Nanobody replacements against a cyanobacterial plasmid stabilization protein

A glutamate sits on a helix of the target, a plasmid stabilization protein from Cyanobacteriota, with its negative charge among leucine and isoleucine side chains. The binder facing it is a 124-residue nanobody. All structures and binding outcomes here are computer predictions, and none is measured.

Target sequence: MNTQYLPSFIKDLKALKSTPVFEPIQALVFAEIPNITKFEDIANLKKLKGYENAYRIRLGDYRIGVVFDG

Starting nanobody: QVQLVESGGGLVQAGGSLRLSCAASRRSFVYYNPAWFRQAPGKEREFVAKINDDGSSTTYGDSVKGRFTISRDNAEYLVYLQMDSLKPEDTAVYYCAAGDVLSRRNFARNYNYWGQGTQVTVSS

In silico complex, binder last:
């Protein structure tokens, strides 16, 4: 699966470097998601109401916004 | 890097019980969906159980449903496997695994961090 990352997301991730959630977020967005063949296999995924192709992934207290265009 | 150490294995009579523990080295562990796998001699690793990050969801392999219980203590970075009604077929090395954030299918390749394993032997 091809992935692209907003500059604002990269900035937010860098701000988390000293936190316990940083390593899991890195693993999720740079390793696990790119290796998925089916978008629906992403656990903790919820569609955001009122937006086409917008979703969020839950990771503890954090939410990661995702746009999926096929 | 998360390091995992299993303990609690040993020799037990059929019908008996054991409790396995898995201790994690890092606080990032609380964000993962850890699992137990087991491997008997000459077999591929078999999924045993997994638990999500806050403990609200558990999944078990068909061969252990109703006999094994997975739980976790995030304050202490621990995961447990309570094994009851043990059978000789449960004899294996049991592995703790972590690093699966997506909580997808129960394949060993989805996990990045593994313990060294603890031997469980069930005698008849």
């Amino acid at each position: 699966m091809n992935t692209q990352y907003l500059p604002s997301f990269i900035k937010d991730l860098k701000a988390l470097k000293s936190t316990p959630v940083f390593e899991p977020i890195q693993a999720l967005v740079f390793a696990e998601i790119p290796n998925i063949t089916k978008f629906e296999d992403i656990a903790n995924l919820k569609k955001l109401k009122g937006y086409e192709n917008a979703y969020r992934i839950r990771l503890g207290d954090y939410r990661i916004g995702v746009v999926f265009d096929g | 890097q998360v390091q995992l150490v299993e303990s609690g294995g040993g020799l037990v009579q059929a019908g008996g019980s054991l409790r396995l523990s898995c201790a994690a080295s890092r606080r990032s562990f609380v964000y993962y969906n850890p699992a137990w796998f087991r491997q008997a001699p000459g077999k591929e690793r078999e999924f045993v159980a997994k638990i999500n990050d806050d403990g609200s969801s558990t999944t078990y392999g068909d061969s252990v449903k109703g006999r094994f219980t997975i739980s976790r203590d995030n304050a202490e970075y621990l995961v447990y496997l309570q094994m009851d009604s043990l059978k000789p077929e449960d004899t294996a090395v049991y592995y703790c695994a972590a690093g699966d954030v997506l909580s997808r299918r129960n394949f060993a390749r989805n996990y990045n961090y593994w313990g060294q394993g603890t031997q469980v032997t069930v005698s008849s």

Numbering runs sequentially along each chain, with no antibody scheme. The glutamate is target E32. At the start, the binder's CDR3 loop lies against it, CDR1 covers the target around P24, and CDR2 reaches target R58. Every replacement is made in the binder.

Round 1. L102F enlarges a CDR3 leucine that rests on target L28, E32 and I36, with backbone hydrogen bonds to E32 and A43. The variant is predicted to bind worse than the starting design, which remains the running best. No reliable pose emerges, so poor fit of the ring in these surroundings is only a guess.

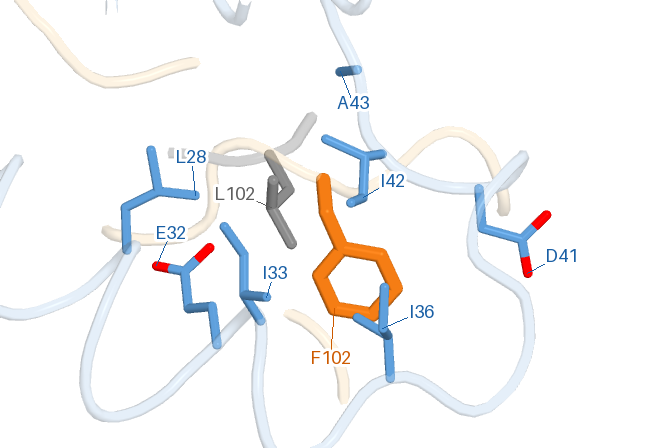
L102F near target L28, E32, I36 and A43, with the old side chain gray, the new one orange and target residues blue. Dashes in these pictures mark polar contacts in a single prediction; the text goes by what most predictions agree on, which may be fewer bonds.

Round 2. Y31I and V101N are tried together. Y31 in CDR1 covers target P20, V21, P24, L59 and G60, while V101 in CDR3 contacts P24, L28, E32 and L59. The pair is inferior by the score and is dropped. Its placement is uncertain. Losing a broad ring or putting an amide on a mostly nonpolar surface could each be responsible.

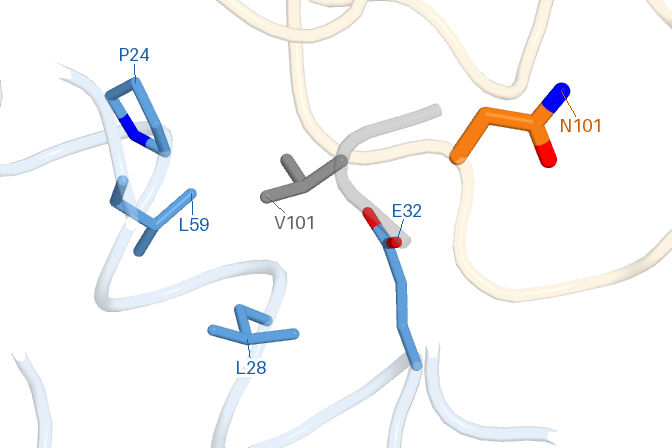
V101N with target P24, L28, E32 and L59.

Round 3. D100T is combined with L102F. D100 in CDR3 holds its negative charge close to target E32, and L102 lies on L28, E32 and I36. The pair is expected to enhance affinity and becomes the running best. T100 hydrogen-bonds to E32, bonds through its backbone to E32 and N44, and contacts P24, L28 and L59. F102 lies against target N44, and binder R104 gains bonds to the backbone of E40 and D41. Since L102F alone loses ground, D100T makes the difference here, probably by trading repulsion for a hydrogen bond.

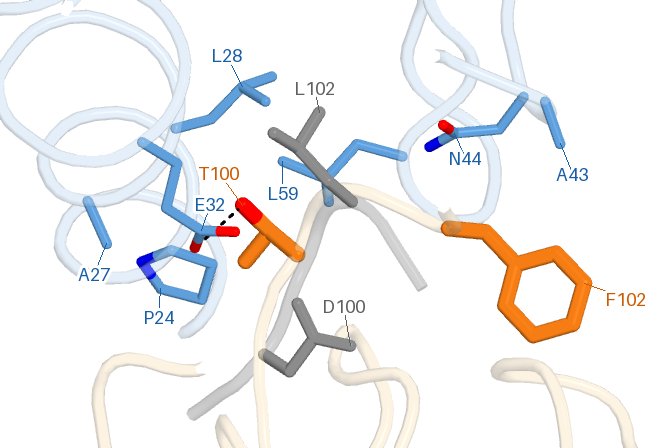
D100T and L102F among target P24, L28, E32, A43, N44 and L59.

Round 4. S28Y and N33Q both enlarge CDR1 residues. S28 rests on target P24, and N33 only grazes N44. Predicted binding is worse, and neither is kept. The variant has no dependable pose. Crowding is plausible, but cannot be assigned to either position.

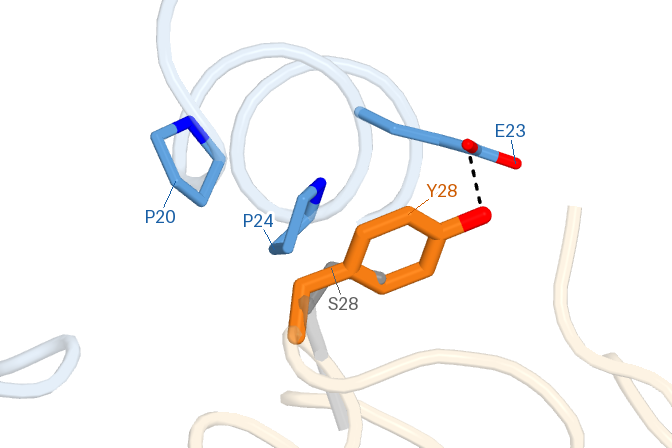
S28Y beside target P20, E23 and P24.

Round 5. G99N adds a side chain to a CDR3 glycine that hardly reaches target E32. This design is superior by the score and takes over as the running best. N99 lies against E32, binder T100 now does too, and binder Y32 gains contact with target E23, though a few other contacts lapse. A small neutral amide seems to fill space beside the glutamate without adding charge.

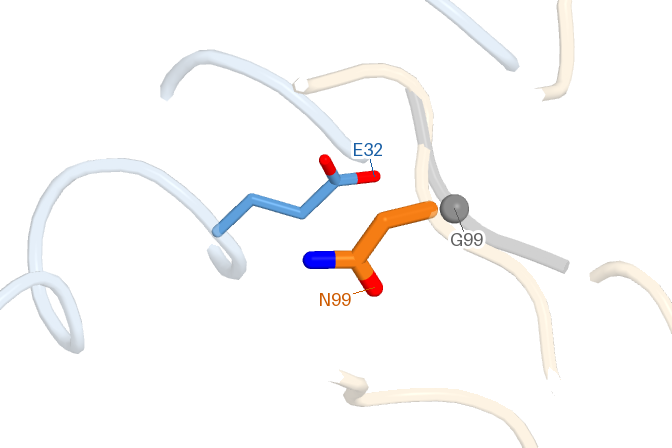
G99N next to target E32.

Round 6. T100Y replaces the threonine that hydrogen-bonds to target E32 and touches P24 and L59. The variant is predicted to bind far worse and is discarded. The tyrosine reaches target A27 and L28 and hydrogen-bonds to E23, but the side-chain bond to E32 and the backbone bond to N44 vanish. Binder S28 and Y32 also lose their bonds to E23. The ring apparently gains its contacts at the expense of CDR1.

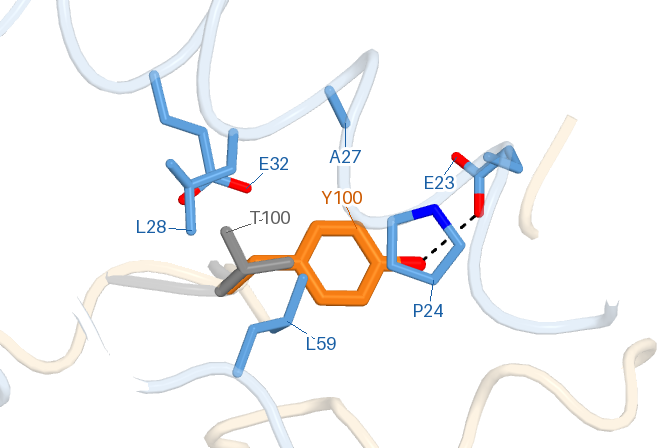
T100Y with target E23, P24, A27, L28, E32 and L59.

Round 7. D53S and F102T come together. D53 in CDR2 forms a salt bridge with target R58, and F102 lies on A43 and N44, bonding to both through its backbone. The pair is expected to reduce affinity, so the running best stands. S53 makes no lasting contact, whereas T102 keeps the backbone bonds and adds a hydrogen bond to the target's N44 backbone. The lost salt bridge is a likely cost, though reduced packing at 102 may contribute.

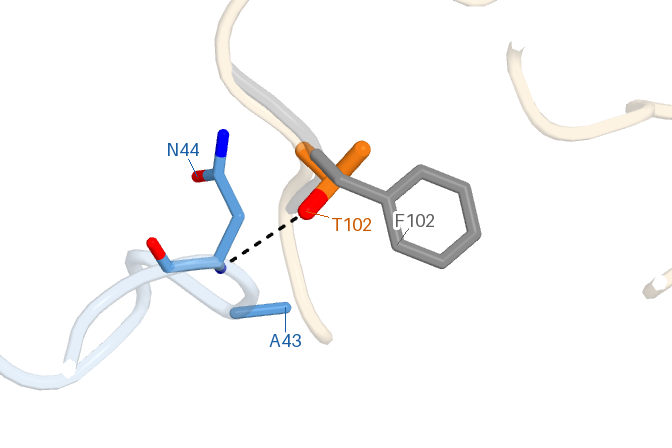
F102T beside target A43 and N44.

Round 8. S103M lengthens a CDR3 serine that just brushes target D41 and A43. The design is predicted to bind better and is carried forward. M103 settles against target I36, D41 and I42. Its flexible, nonpolar chain probably covers isoleucine surface that serine is too short to reach.

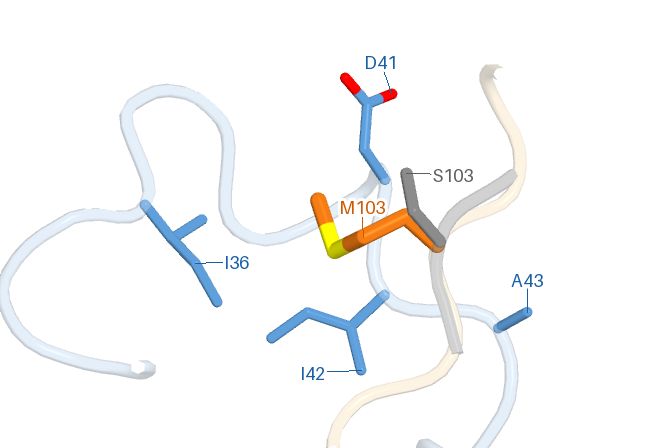
S103M with target I36, D41, I42 and A43.

Round 9. Y32F and Y113V alter two binder tyrosines. Y32 in CDR1 hydrogen-bonds to target E23 and lies on E23 and P24, while Y113 in CDR3 rests on A27 and E32. The variant is far inferior by the score and is set aside. No trustworthy pose is found. Phenylalanine lacks the hydroxyl that could bond to E23, and valine offers less surface, so either or both may matter.

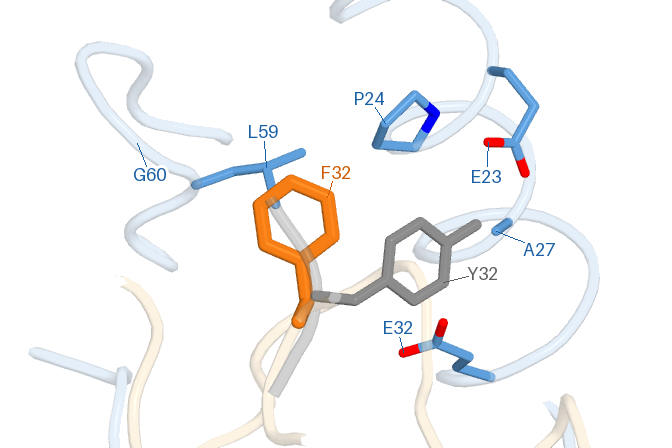
Y32F near target E23 and P24, with the variant laid onto the earlier design's pose.

Round 10. R104K exchanges one positive CDR3 residue for another. R104 bonds to the backbone of target E40 and D41 and contacts D41 and A43. Predicted binding is about the same, and arginine stays. K104 keeps these interactions and also touches target I42, while binder T100 loses its backbone bond to N44. Either long, basic side chain seems to suit this acidic stretch.

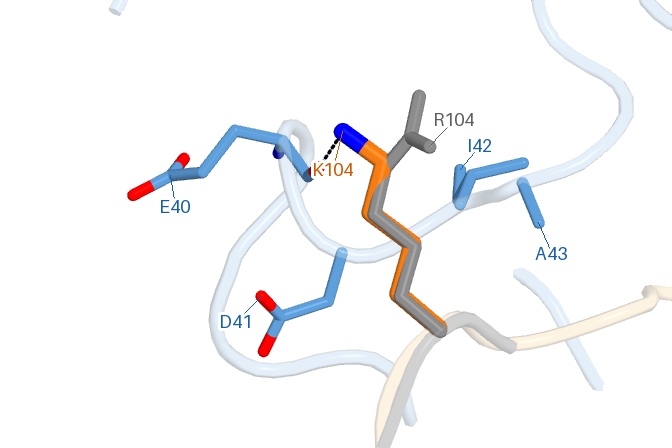
R104K along target E40, D41, I42 and A43.

Round 11. V101L and F102V change adjacent CDR3 residues. V101 now touches target E32, I36 and I42, and F102 lies on A43 and N44. The pair is expected to enhance affinity and becomes the running best. L101 leaves I36 but reaches L28, I33 and I57, keeping E32 and I42. V102 retains the phenylalanine's contacts and backbone bonds. Deeper nonpolar packing by leucine is a reasonable explanation, although neither replacement is tested alone.

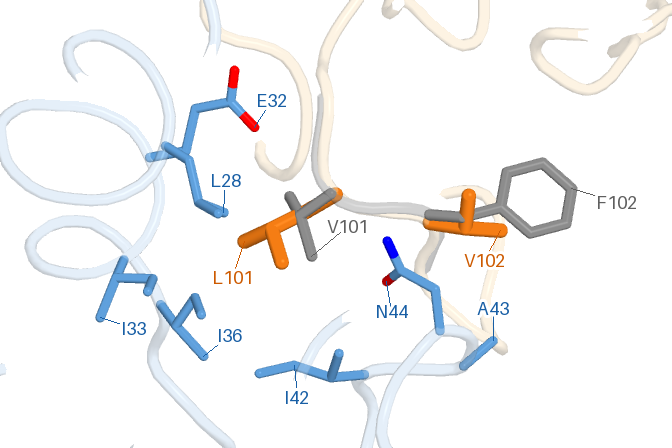
V101L and F102V among target L28, E32, I33, I42, A43 and N44.

Round 12. L101I is paired with Y113F. L101 contacts target L28, E32, I33, I42 and I57, and Y113 lies on A27 and E32. The variant is level with the running best by the score and is not adopted. I101 gives up I33 and I57 for I36, while F113 keeps the tyrosine's contacts. The nonpolar patch appears to accept either isomer, and the hydroxyl at 113 looks dispensable.

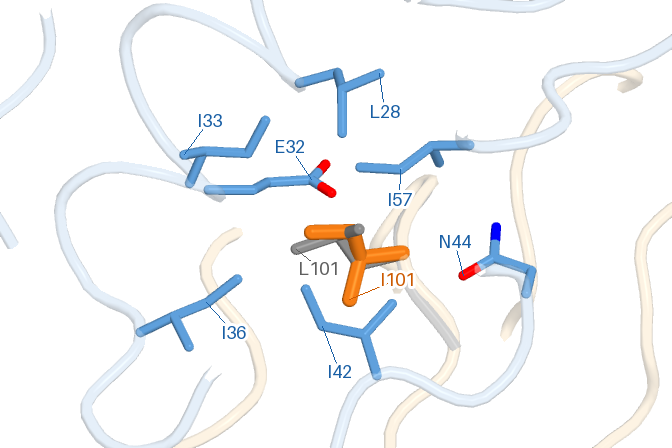
L101I with target L28, E32, I33, I36, I42 and I57.

Round 13. N99Y puts an aromatic ring in place of the asparagine resting on target E32. It is expected to reduce affinity sharply and is dropped. The pose shifts, and Y99 finds no stable partner. Binder T100 loses its bond to N44 and its contact with L59, and L101 stops packing against E32. The ring is probably too bulky for this spot.

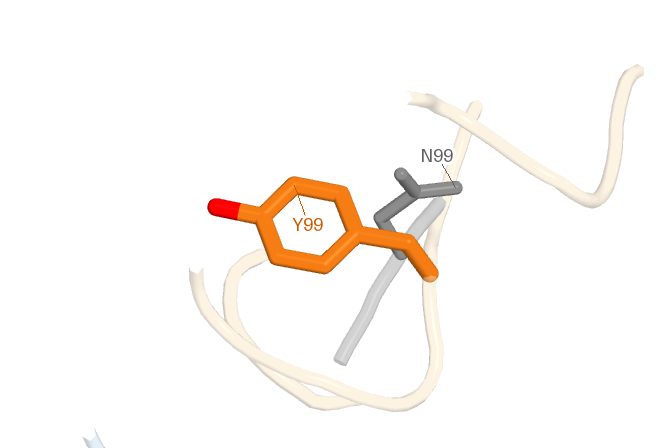
N99Y, with the old binder laid onto the new pose and no target residue close enough to draw.

Round 14. N99R and R109K are both in CDR3. N99 lies against target E32, and R109 scarcely meets T37. The pair is predicted to bind far worse, leaving the running best in place. R99 forms a salt bridge with E32, and K109 has no steady contact. However, binder T100 loses its bond to N44, R104 its packing on D41, and N112 its contact with E32. As with tyrosine, bulk at 99 may disturb the loop, though R109K could share the blame.

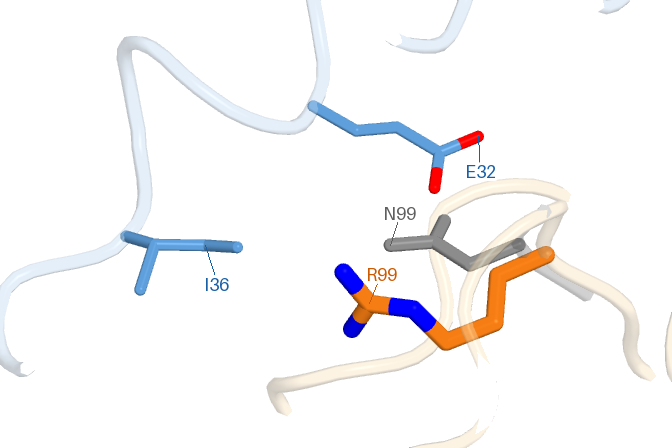
N99R near target E32 and I36.

Round 15. N99G and Y113V shrink two residues that touch target E32, with Y113 also covering A27. Expected affinity is essentially unchanged, and the pair is not kept. G99 only skims E32, V113 loses steady contact, and binder R27 picks up target P20. The contacts do not explain why losing the asparagine, helpful in round 5, costs so little here. Tolerance of V113 does suggest that Y32F is the larger problem in round 9.

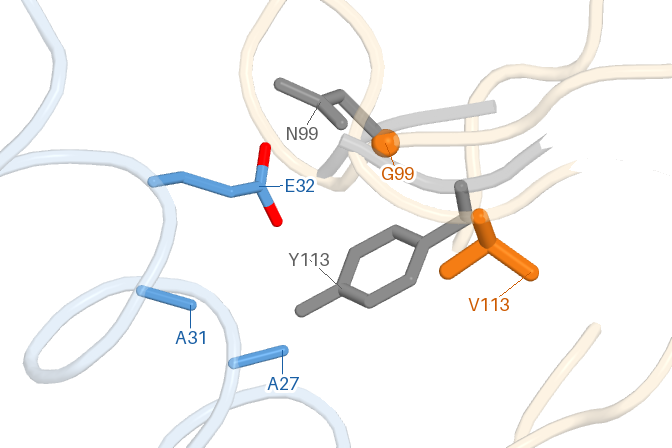
N99G and Y113V with target A27, A31 and E32.

Round 16. R26L accompanies T100Y. R26 in CDR1 rests on target E23, and T100 hydrogen-bonds to E32 while touching P24 and L59. The result is far inferior by the score, and neither is retained. L26 hardly reaches E23. Y100 again bonds to E23, while binder Y32 loses its E23 bond and P24 contact. The resemblance to round 6 suggests that the tyrosine accounts for much of the loss.

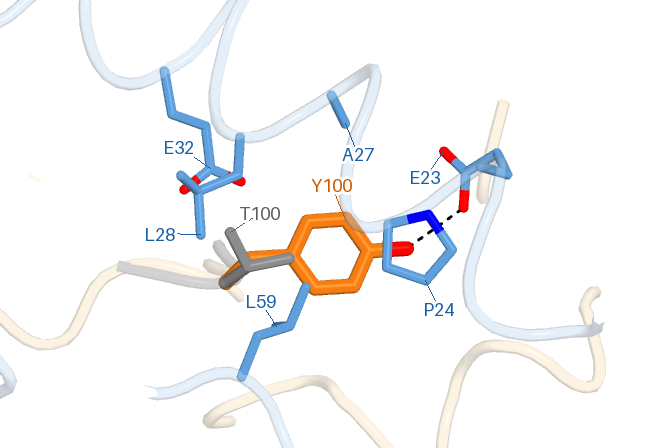
T100Y among target E23, P24, A27, L28, E32 and L59.

The best design overall comes from round 11 and differs from the start by G99N, D100T, V101L, L102V and S103M. It is predicted to bind far better than the starting nanobody, with a confidently modelled interface.

Final nanobody: QVQLVESGGGLVQAGGSLRLSCAASRRSFVYYNPAWFRQAPGKEREFVAKINDDGSSTTYGDSVKGRFTISRDNAEYLVYLQMDSLKPEDTAVYYCAANTLVMRRNFARNYNYWGQGTQVTVSS

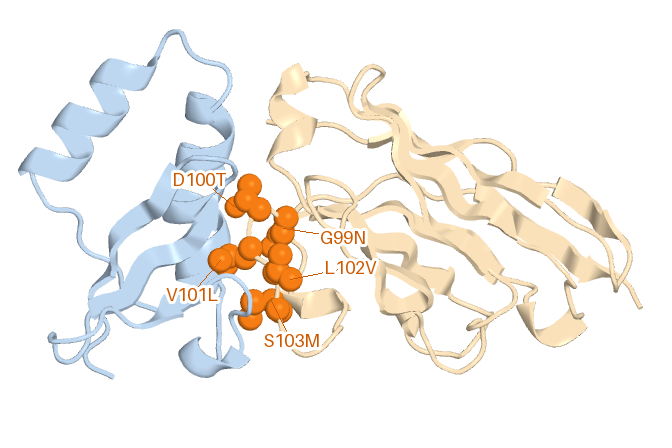
The final complex, with the target pale blue, the binder pale orange and side chains that differ from the start as orange spheres.

Against this target, the predictions favor an interface carried by binder positions 99 to 104. Target E32 is best met by a small neutral hydrogen-bonding residue at 100, such as threonine, with asparagine or glycine at 99. Leucine or isoleucine at 101 and methionine at 103 cover the nonpolar surface around target L28, I36 and I42. Position 102 bonds to A43 and N44 through its backbone, and valine suffices there. Arginine or lysine at 104 suits target E40 and D41.

The predictions also favor keeping binder S28, Y31 and Y32 on the target surface around E23 and P24, and D53 opposite R58, though that evidence comes from paired replacements. Position 113 appears more forgiving. They disfavor a negative charge at 100 and bulky side chains at 99 or 100, even when these bring a new hydrogen bond or salt bridge.